# A nanobody against a Lactococcus MmcQ-like protein

The nanobody covers a surface of the Lactococcus MmcQ-like protein where helices and adjoining loops mix acidic side chains with nonpolar and aromatic ones. All structures and shifts in binding described here are computed, and none has been checked by experiment.

Target: MIALIFEKNGQLMIDLKLKPEHGDEVRIYDGVFPGYHMNKTHWNTVVVNNTNLPYDGLIKMIEESNMLTTK

Starting nanobody: EVQLVESGGGLVEAGGSLRLSCVASGLTNRNLLMAWFRQVPGQEREFVSHINKGLGIPYYADSVKGRFTISRDNAKNAMYLQMNELKPDDTAVYYCAAGPVRNARLGNIWEYAFWGQGTQVTVSS

Here is the predicted structure of the unmutated complex.
Amino acid sequence: MIALIFEKNGQLMIDLKLKPEHGDEVRIYDGVFPGYHMNKTHWNTVVVNNTNLPYDGLIKMIEESNMLTTK
Amino acid sequence: EVQLVESGGGLVEAGGSLRLSCVASGLTNRNLLMAWFRQVPGQEREFVSHINKGLGIPYYADSVKGRFTISRDNAKNAMYLQMNELKPDDTAVYYCAAGPVRNARLGNIWEYAFWGQGTQVTVSS
Repeated sequence: MIALIFEKNGQLMIDLKLKPEHGDEVRIYDGVFPGYHMNKTHWNTVVVNNTNLPYDGLIKMIEESNMLTTK
Repeated sequence: EVQLVESGGGLVEAGGSLRLSCVASGLTNRNLLMAWFRQVPGQEREFVSHINKGLGIPYYADSVKGRFTISRDNAKNAMYLQMNELKPDDTAVYYCAAGPVRNARLGNIWEYAFWGQGTQVTVSS
């Protein structure tokens, strides 16, 4: 599963898998948290419409999640 | 000892382009955010852009977004800033910085532990 998309408190969220050190890097942005539903070591939750994570950053997270979950 | 050395500054006409480089030595395997700041004499240093090591996520100040492109080559310990559509207001000394930044908000200058000596960019009208 490349991504888990869900709603919490009226906000759209996406869980994405990263290497732990890459998770550490993205959590410096507002709206990026340790995974809500998934293993918190590898999974990260992005509050999609309330984050200062750049769009390019979200795309890179999706690309890495795809790599980690389909291999 | 960590050292950052900037290059690529110069004089350019408005609408022109410059490419800045920052080469780091002594970083080892540290996971540091690398950034560009700029300073006009008599003013505080202003955030321009940063880029992280792992995913290479670029982040820009609003004043340069769409005109400047940051990139990073981890194998060379180098960071670059491609500056296009330059304006006189972009005139400043540009500094390379690196540090274990914990929050991506603009103005967290104190979190950057390492700084270069700067390179002058002058944009004539």

Numbering runs sequentially along each chain, without an antibody scheme. Mutations are always in the binder, and the residues they contact belong to the target. Each variant is built on and compared with the reference, the best design so far.

## CDR2 and the helix carrying target E25

The first variant is H50→E/N52→Q/G54→F/L55→P. Binder H50 hydrogen-bonds to target Y29, binder N52 rests against E25, and the backbones of G54 and L55 bond to E25, with L55 also touching L18, H22 and E64. The variant is predicted to bind far worse. No reliable pose emerges. Proline lacks a backbone NH and could disrupt the grip on E25, though any of the mutations may contribute.

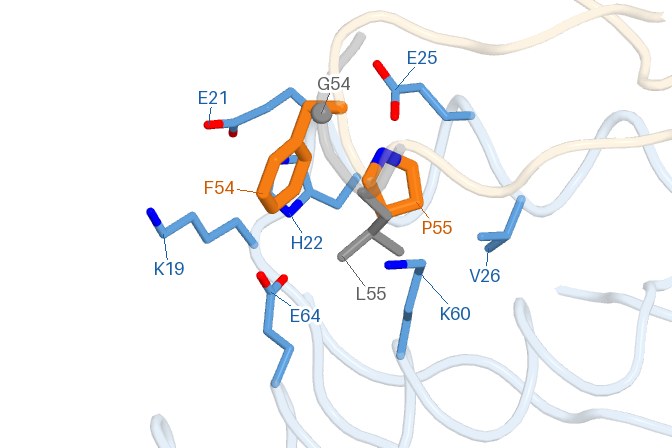
L55→P and G54→F on the reference pose near target H22 and E25, with old side chains gray, new ones orange and target residues blue. These views use one predicted model apiece and draw its polar contacts as dashes; the text counts only contacts that most of the models share.

N52→Y/I57→H replaces the binder asparagine beside target E25 and the isoleucine lying on target P54 and G57. Predicted binding is far worse, with no dependable pose. Tyrosine may crowd E25, and histidine may be too polar for the other patch.

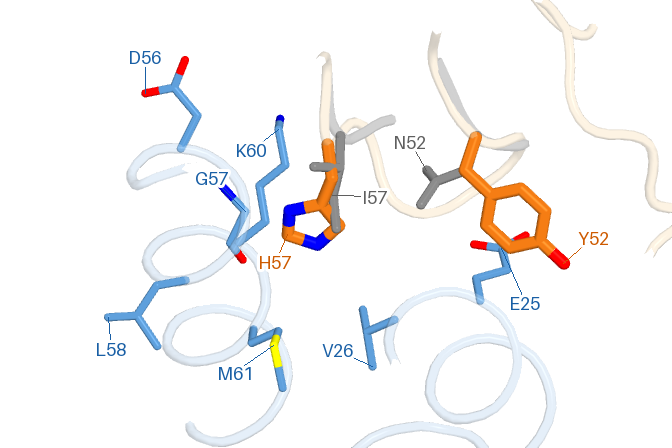
I57→H and N52→Y on the reference pose, near target E25 and G57.

N52→T/A104→V changes that same E25 neighbor and a CDR3 alanine that touches target I28 and Y29, pairing backbones with I28. This variant is predicted to bind better and becomes the reference. T52 adds a hydrogen bond to E25, while binder H50 and I57 gain packing on Y29. V104 keeps only its packing on I28, so the small hydroxyl side chain at 52 seems the likelier source of the gain.

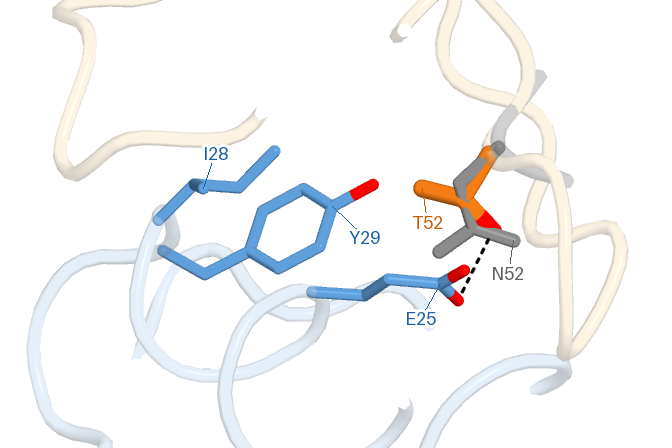
N52→T with target E25, I28 and Y29.

G54→H/G56→L replaces two glycines, the first bonded through its backbone to target E25, the second just grazing K60. The pair is predicted to bind better and is carried forward. H54 retains the bond and lays its ring against H22 and E25, and the L56 backbone bonds to K60. Added surface and a less flexible loop could both help.

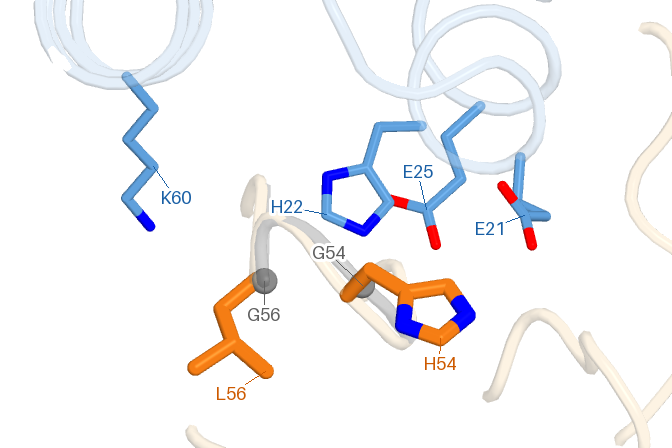
G54→H and G56→L with target H22, E25 and K60.

T52→K/H54→D removes the threonine bonded to target E25 and the ring against H22 and E25. The result is predicted to bind far worse, and its placement is uncertain. Aspartate probably repels the nearby acids, and lysine may be too long despite its complementary charge.

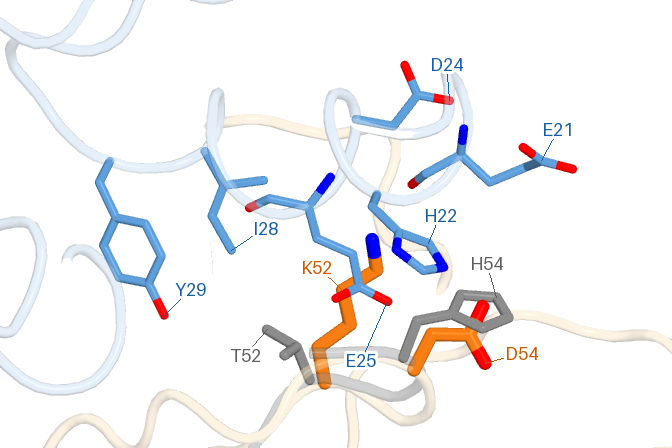
T52→K and H54→D on the reference pose, near target E21, D24 and E25.

In K53→Y/L55→E/L56→V/P58→I, the old residues make backbone bonds to target E25 (K53, L55) and K60 (L55, L56), and touch H22 (L55) and D56 (P58). Binding is predicted to be far worse. The loop rearranges: E55 loses H22 and E25, V56 moves onto H22 and V26, and binder Y59 leaves Y29. A carboxylate at 55 plausibly fits poorly between target E25 and E64.

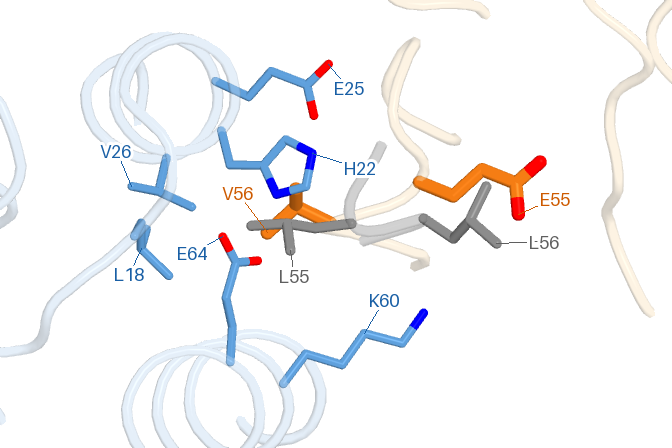
L55→E and L56→V with target H22, E25, V26, K60 and E64.

H54→S/L56→G shrinks the binder residues that lie against target H22 and E25 and bond to K60. This variant is predicted to bind worse. Serine adds a hydrogen bond to E25 but no longer packs on it, and glycine loses the K60 bond. The new polar contact apparently cannot repay those losses.

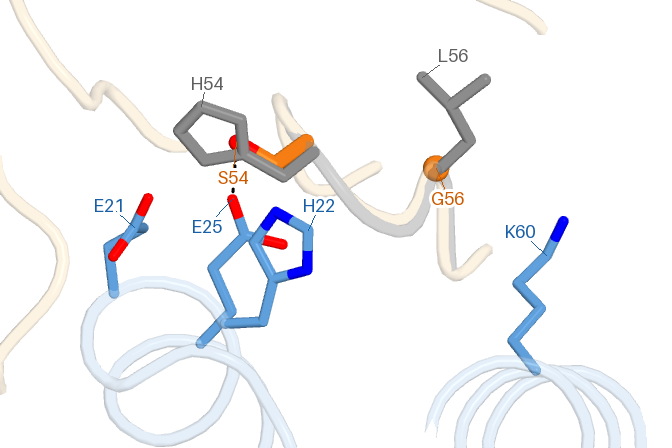
H54→S and L56→G with target H22, E25 and K60.

## Around target I28 and Y29

H50→Y/R102→L alters the histidine that packs and hydrogen-bonds with target Y29, and a CDR3 arginine with no lasting contact. The prediction is far worse binding, without a trustworthy pose. Tyrosine may not reproduce the histidine's bond, and losing a positive charge could matter near this acidic surface.

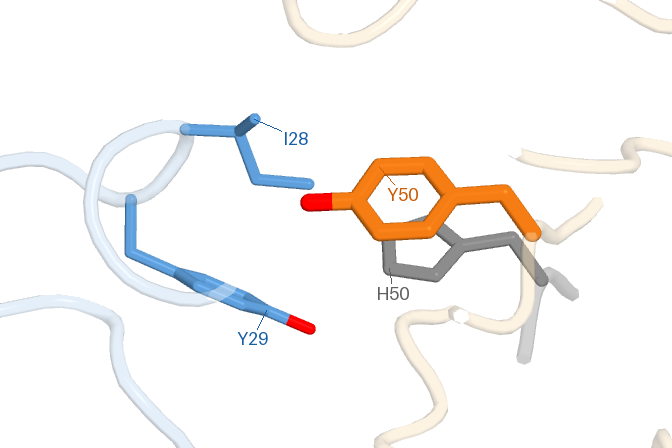
H50→Y with target I28 and Y29.

Next comes N31→K/T52→K/I57→Q/V104→W. Binder N31 brushes target E21 and E25, T52 bonds to E25, I57 covers Y29, P54 and G57, and V104 grazes I28. The variant is predicted to bind far worse and finds no convincing pose. Lysine at 52 is again a suspect, as are the polar glutamine and bulky tryptophan.

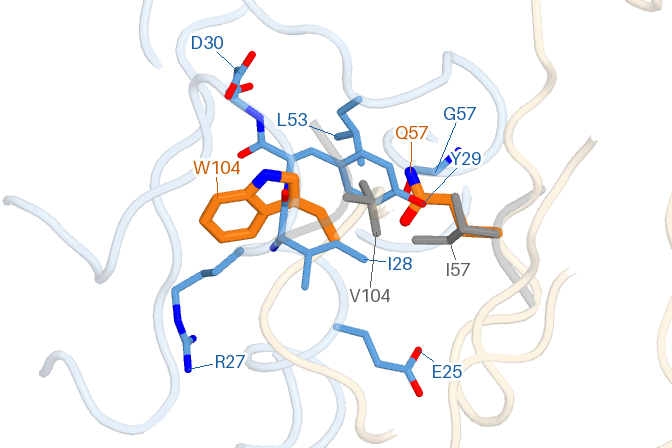
V104→W and I57→Q on the reference pose, near target I28, Y29 and G57.

L56→K/Y59→T changes the leucine whose backbone bonds to target K60 and the tyrosine lying on Y29 and P54. It is predicted to bind worse. K56 preserves the bond, whereas T59 trades the ring's packing for a hydrogen bond to Y29, and binder V101 leaves I28. Lost aromatic surface is the likely cost.

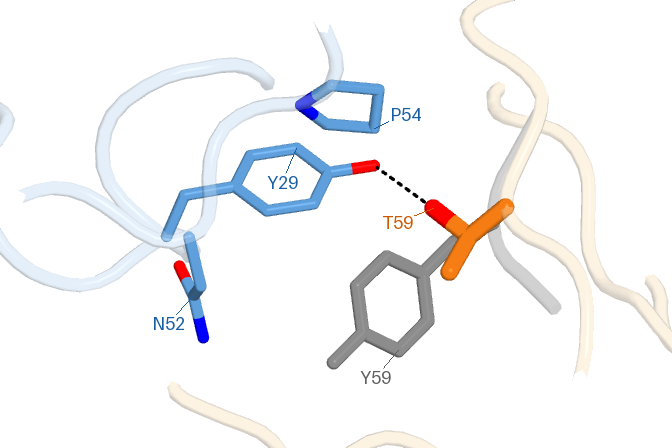
Y59→T with target Y29, N52 and P54.

## CDR2 across the helices and loops

K53→N/L56→K involves residues whose backbones bond to target E25 and K60, respectively. Predicted binding is about the same, and the reference stays. Both bonds survive, as main-chain contacts can, while binder H54 gains a bond to E21 and L106 reaches I28. The apparent tolerance of K56 points further toward Y59→T as the previous variant's problem.

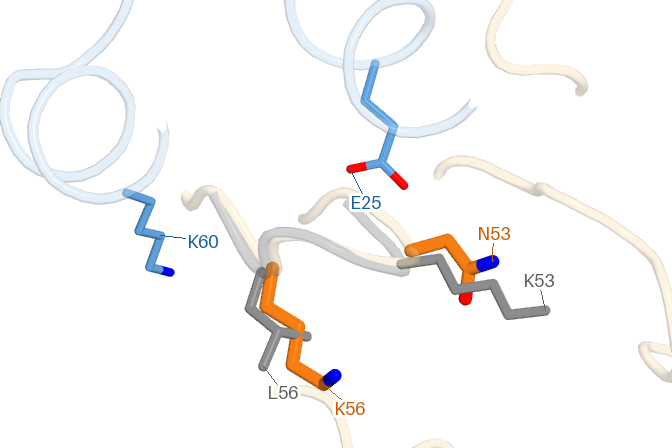
L56→K and K53→N with target E25 and K60.

H50→W/H54→K replaces the histidines on target Y29 and on H22 and E25. This combination is predicted to bind worse. W50 packs on Y29 without the hydrogen bond, and K54 reaches E21 but forms no salt bridge. Binder I57 gains contacts while Y59 loses P54, suggesting that the larger ring shifts its neighbors.

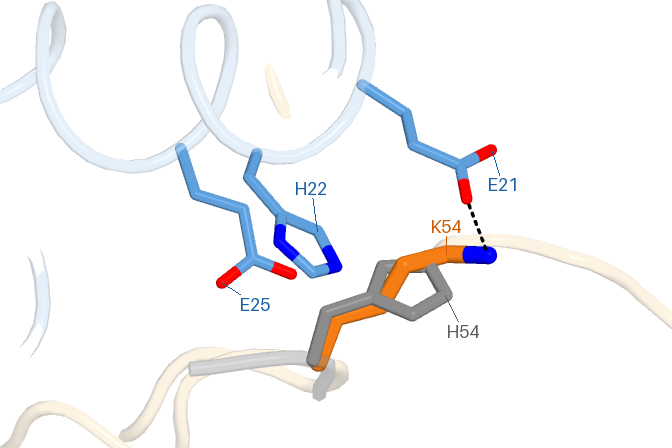
H54→K with target E21, H22 and E25.

L55→E/P58→S alters the leucine that touches target H22 and bonds to E25 and K60, plus the proline against target D56. Far worse binding is predicted, and no pose is well supported. Both variants carrying E55 thus fare badly, consistent with repulsion from the neighboring glutamates.

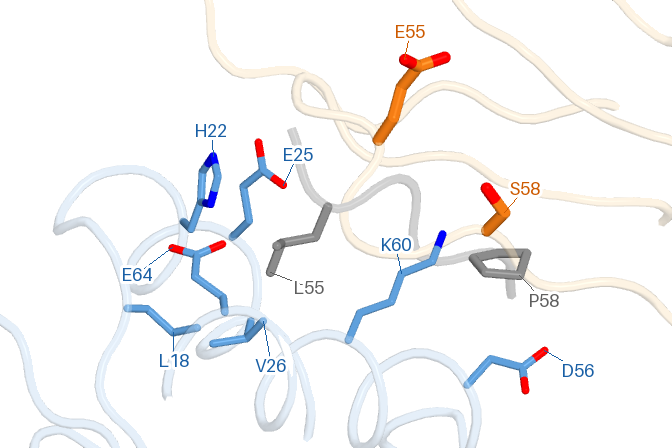
L55→E and P58→S with target H22, E25, D56 and E64.

I57→T/Y59→A trims the side chains that share target Y29 and P54, with I57 also covering G57. The variant is predicted to bind far worse. It has no reliable pose, probably because much of the nonpolar contact on this patch is gone.

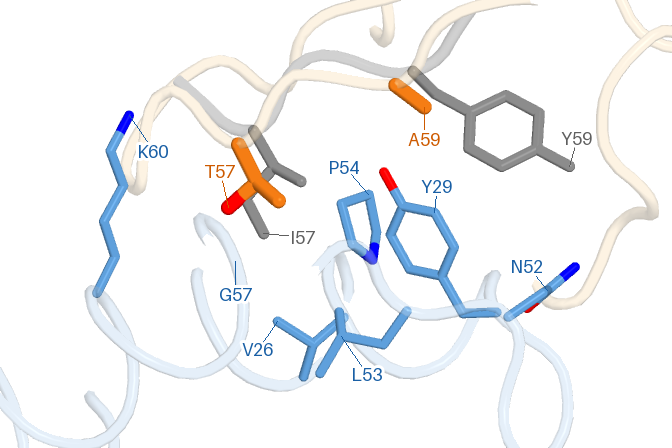
I57→T and Y59→A with target Y29, P54 and G57.

## CDR3 and the edges of the site

L33→V/L106→A shortens a CDR1 leucine that grazes target I28 and a CDR3 leucine with no persistent contact. The variant is predicted to bind better and takes over as the reference. A106 pairs backbones with I28 and packs on Y29. Binder V101 moves from I28 to D24, R102 forms a salt bridge with D24, and R105 bonds to the R27 backbone, although K53 loses its E25 bond. Less bulk seems to let CDR3 settle closer.

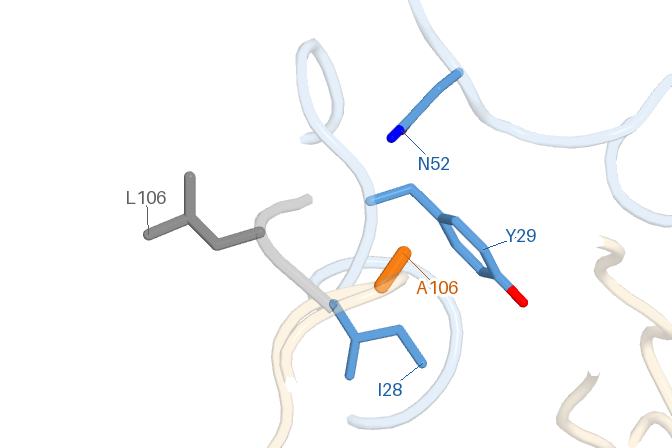
L106→A with target I28 and Y29, the earlier binder laid onto the variant's pose.

T52→Y/K53→R/L55→H/R102→H changes T52 and L55, both bonded to target E25, K53, which now only brushes it, and R102, paired with D24. It is predicted to bind far worse, with no credible pose. Crowding at 52 and loss of the arginine's charge are both plausible causes.

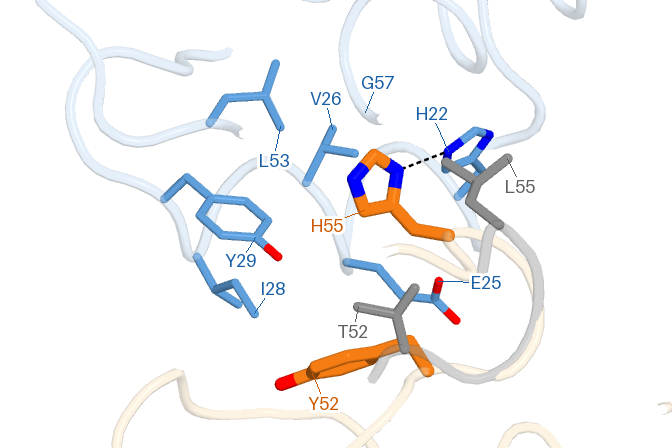
L55→H and T52→Y with target H22, E25 and V26.

In T28→G/P58→T/V101→A/W110→D, binder T28 and W110 have no regular contact, P58 skims target P54, D56 and K60, and V101 rests on D24 and E25. This set is predicted to bind better and becomes the reference. A101 keeps the valine's partners, T58 stays marginal, and G28 and D110 remain out of contact. Binder R102 even loses its packing on D24, though the salt bridge holds. The contacts do not explain the gain.

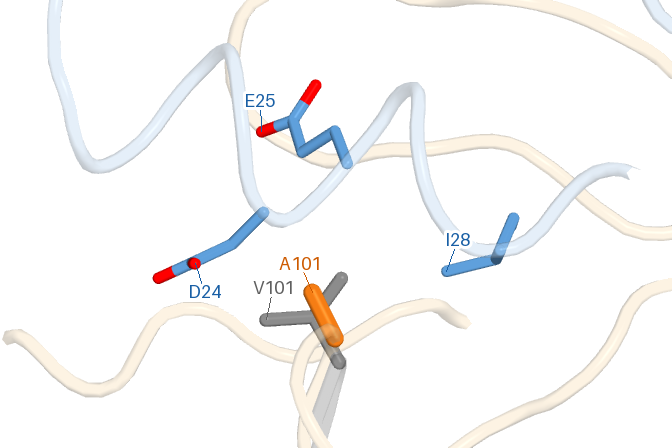
V101→A with target D24, E25 and I28.

Y59→R/R105→K replaces the tyrosine that packs on target Y29 and P54 and bonds to target N52, and the arginine that engages D30 and the R27 backbone. Predicted binding is far worse. Both new residues only skim the target. Arginine presumably cannot match the ring's fit, and lysine keeps the charge but lacks arginine's reach and hydrogen-bonding geometry.

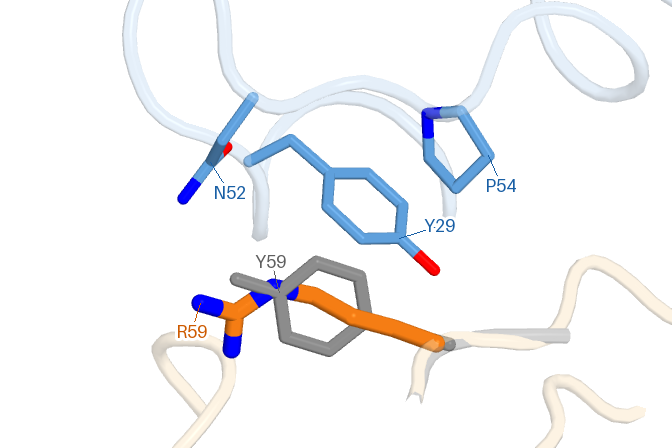
Y59→R with target Y29, N52 and P54.

## The interface as a whole

The best design carries T28→G/L33→V/N52→T/G54→H/G56→L/P58→T/V101→A/A104→V/L106→A/W110→D. It is predicted to bind far better than the start, with a confidently modelled interface.

Final nanobody: EVQLVESGGGLVEAGGSLRLSCVASGLGNRNLVMAWFRQVPGQEREFVSHITKHLLITYYADSVKGRFTISRDNAKNAMYLQMNELKPDDTAVYYCAAGPARNVRAGNIDEYAFWGQGTQVTVSS

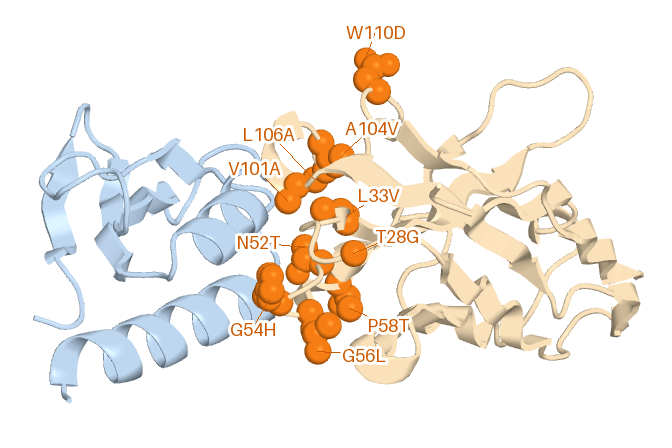
The final complex, with the target pale blue, the binder pale orange and side chains that differ from the start as orange spheres.

The predictions favor a CDR2 that grips target E25 through a small hydroxyl side chain at 52 and the backbone at 54 and 55. Histidine suits 54, against target E21, H22 and E25, and leucine suits 55. Position 56 bonds to target K60 through its backbone and appears to accept leucine or lysine.

Around target Y29 and P54, they favor histidine at 50, a nonpolar isoleucine at 57 and an aromatic tyrosine at 59. In CDR3, small residues at 101 and 106 accompany a close fit to target D24 and I28, with arginines at 102 and 105 pairing with D24 and D30.

The predictions disfavor long or bulky residues at 52, acids at 54 or 55, larger rings at 50 and reduced packing at 57 and 59. Because every variant combines mutations, these single-position preferences remain inferences.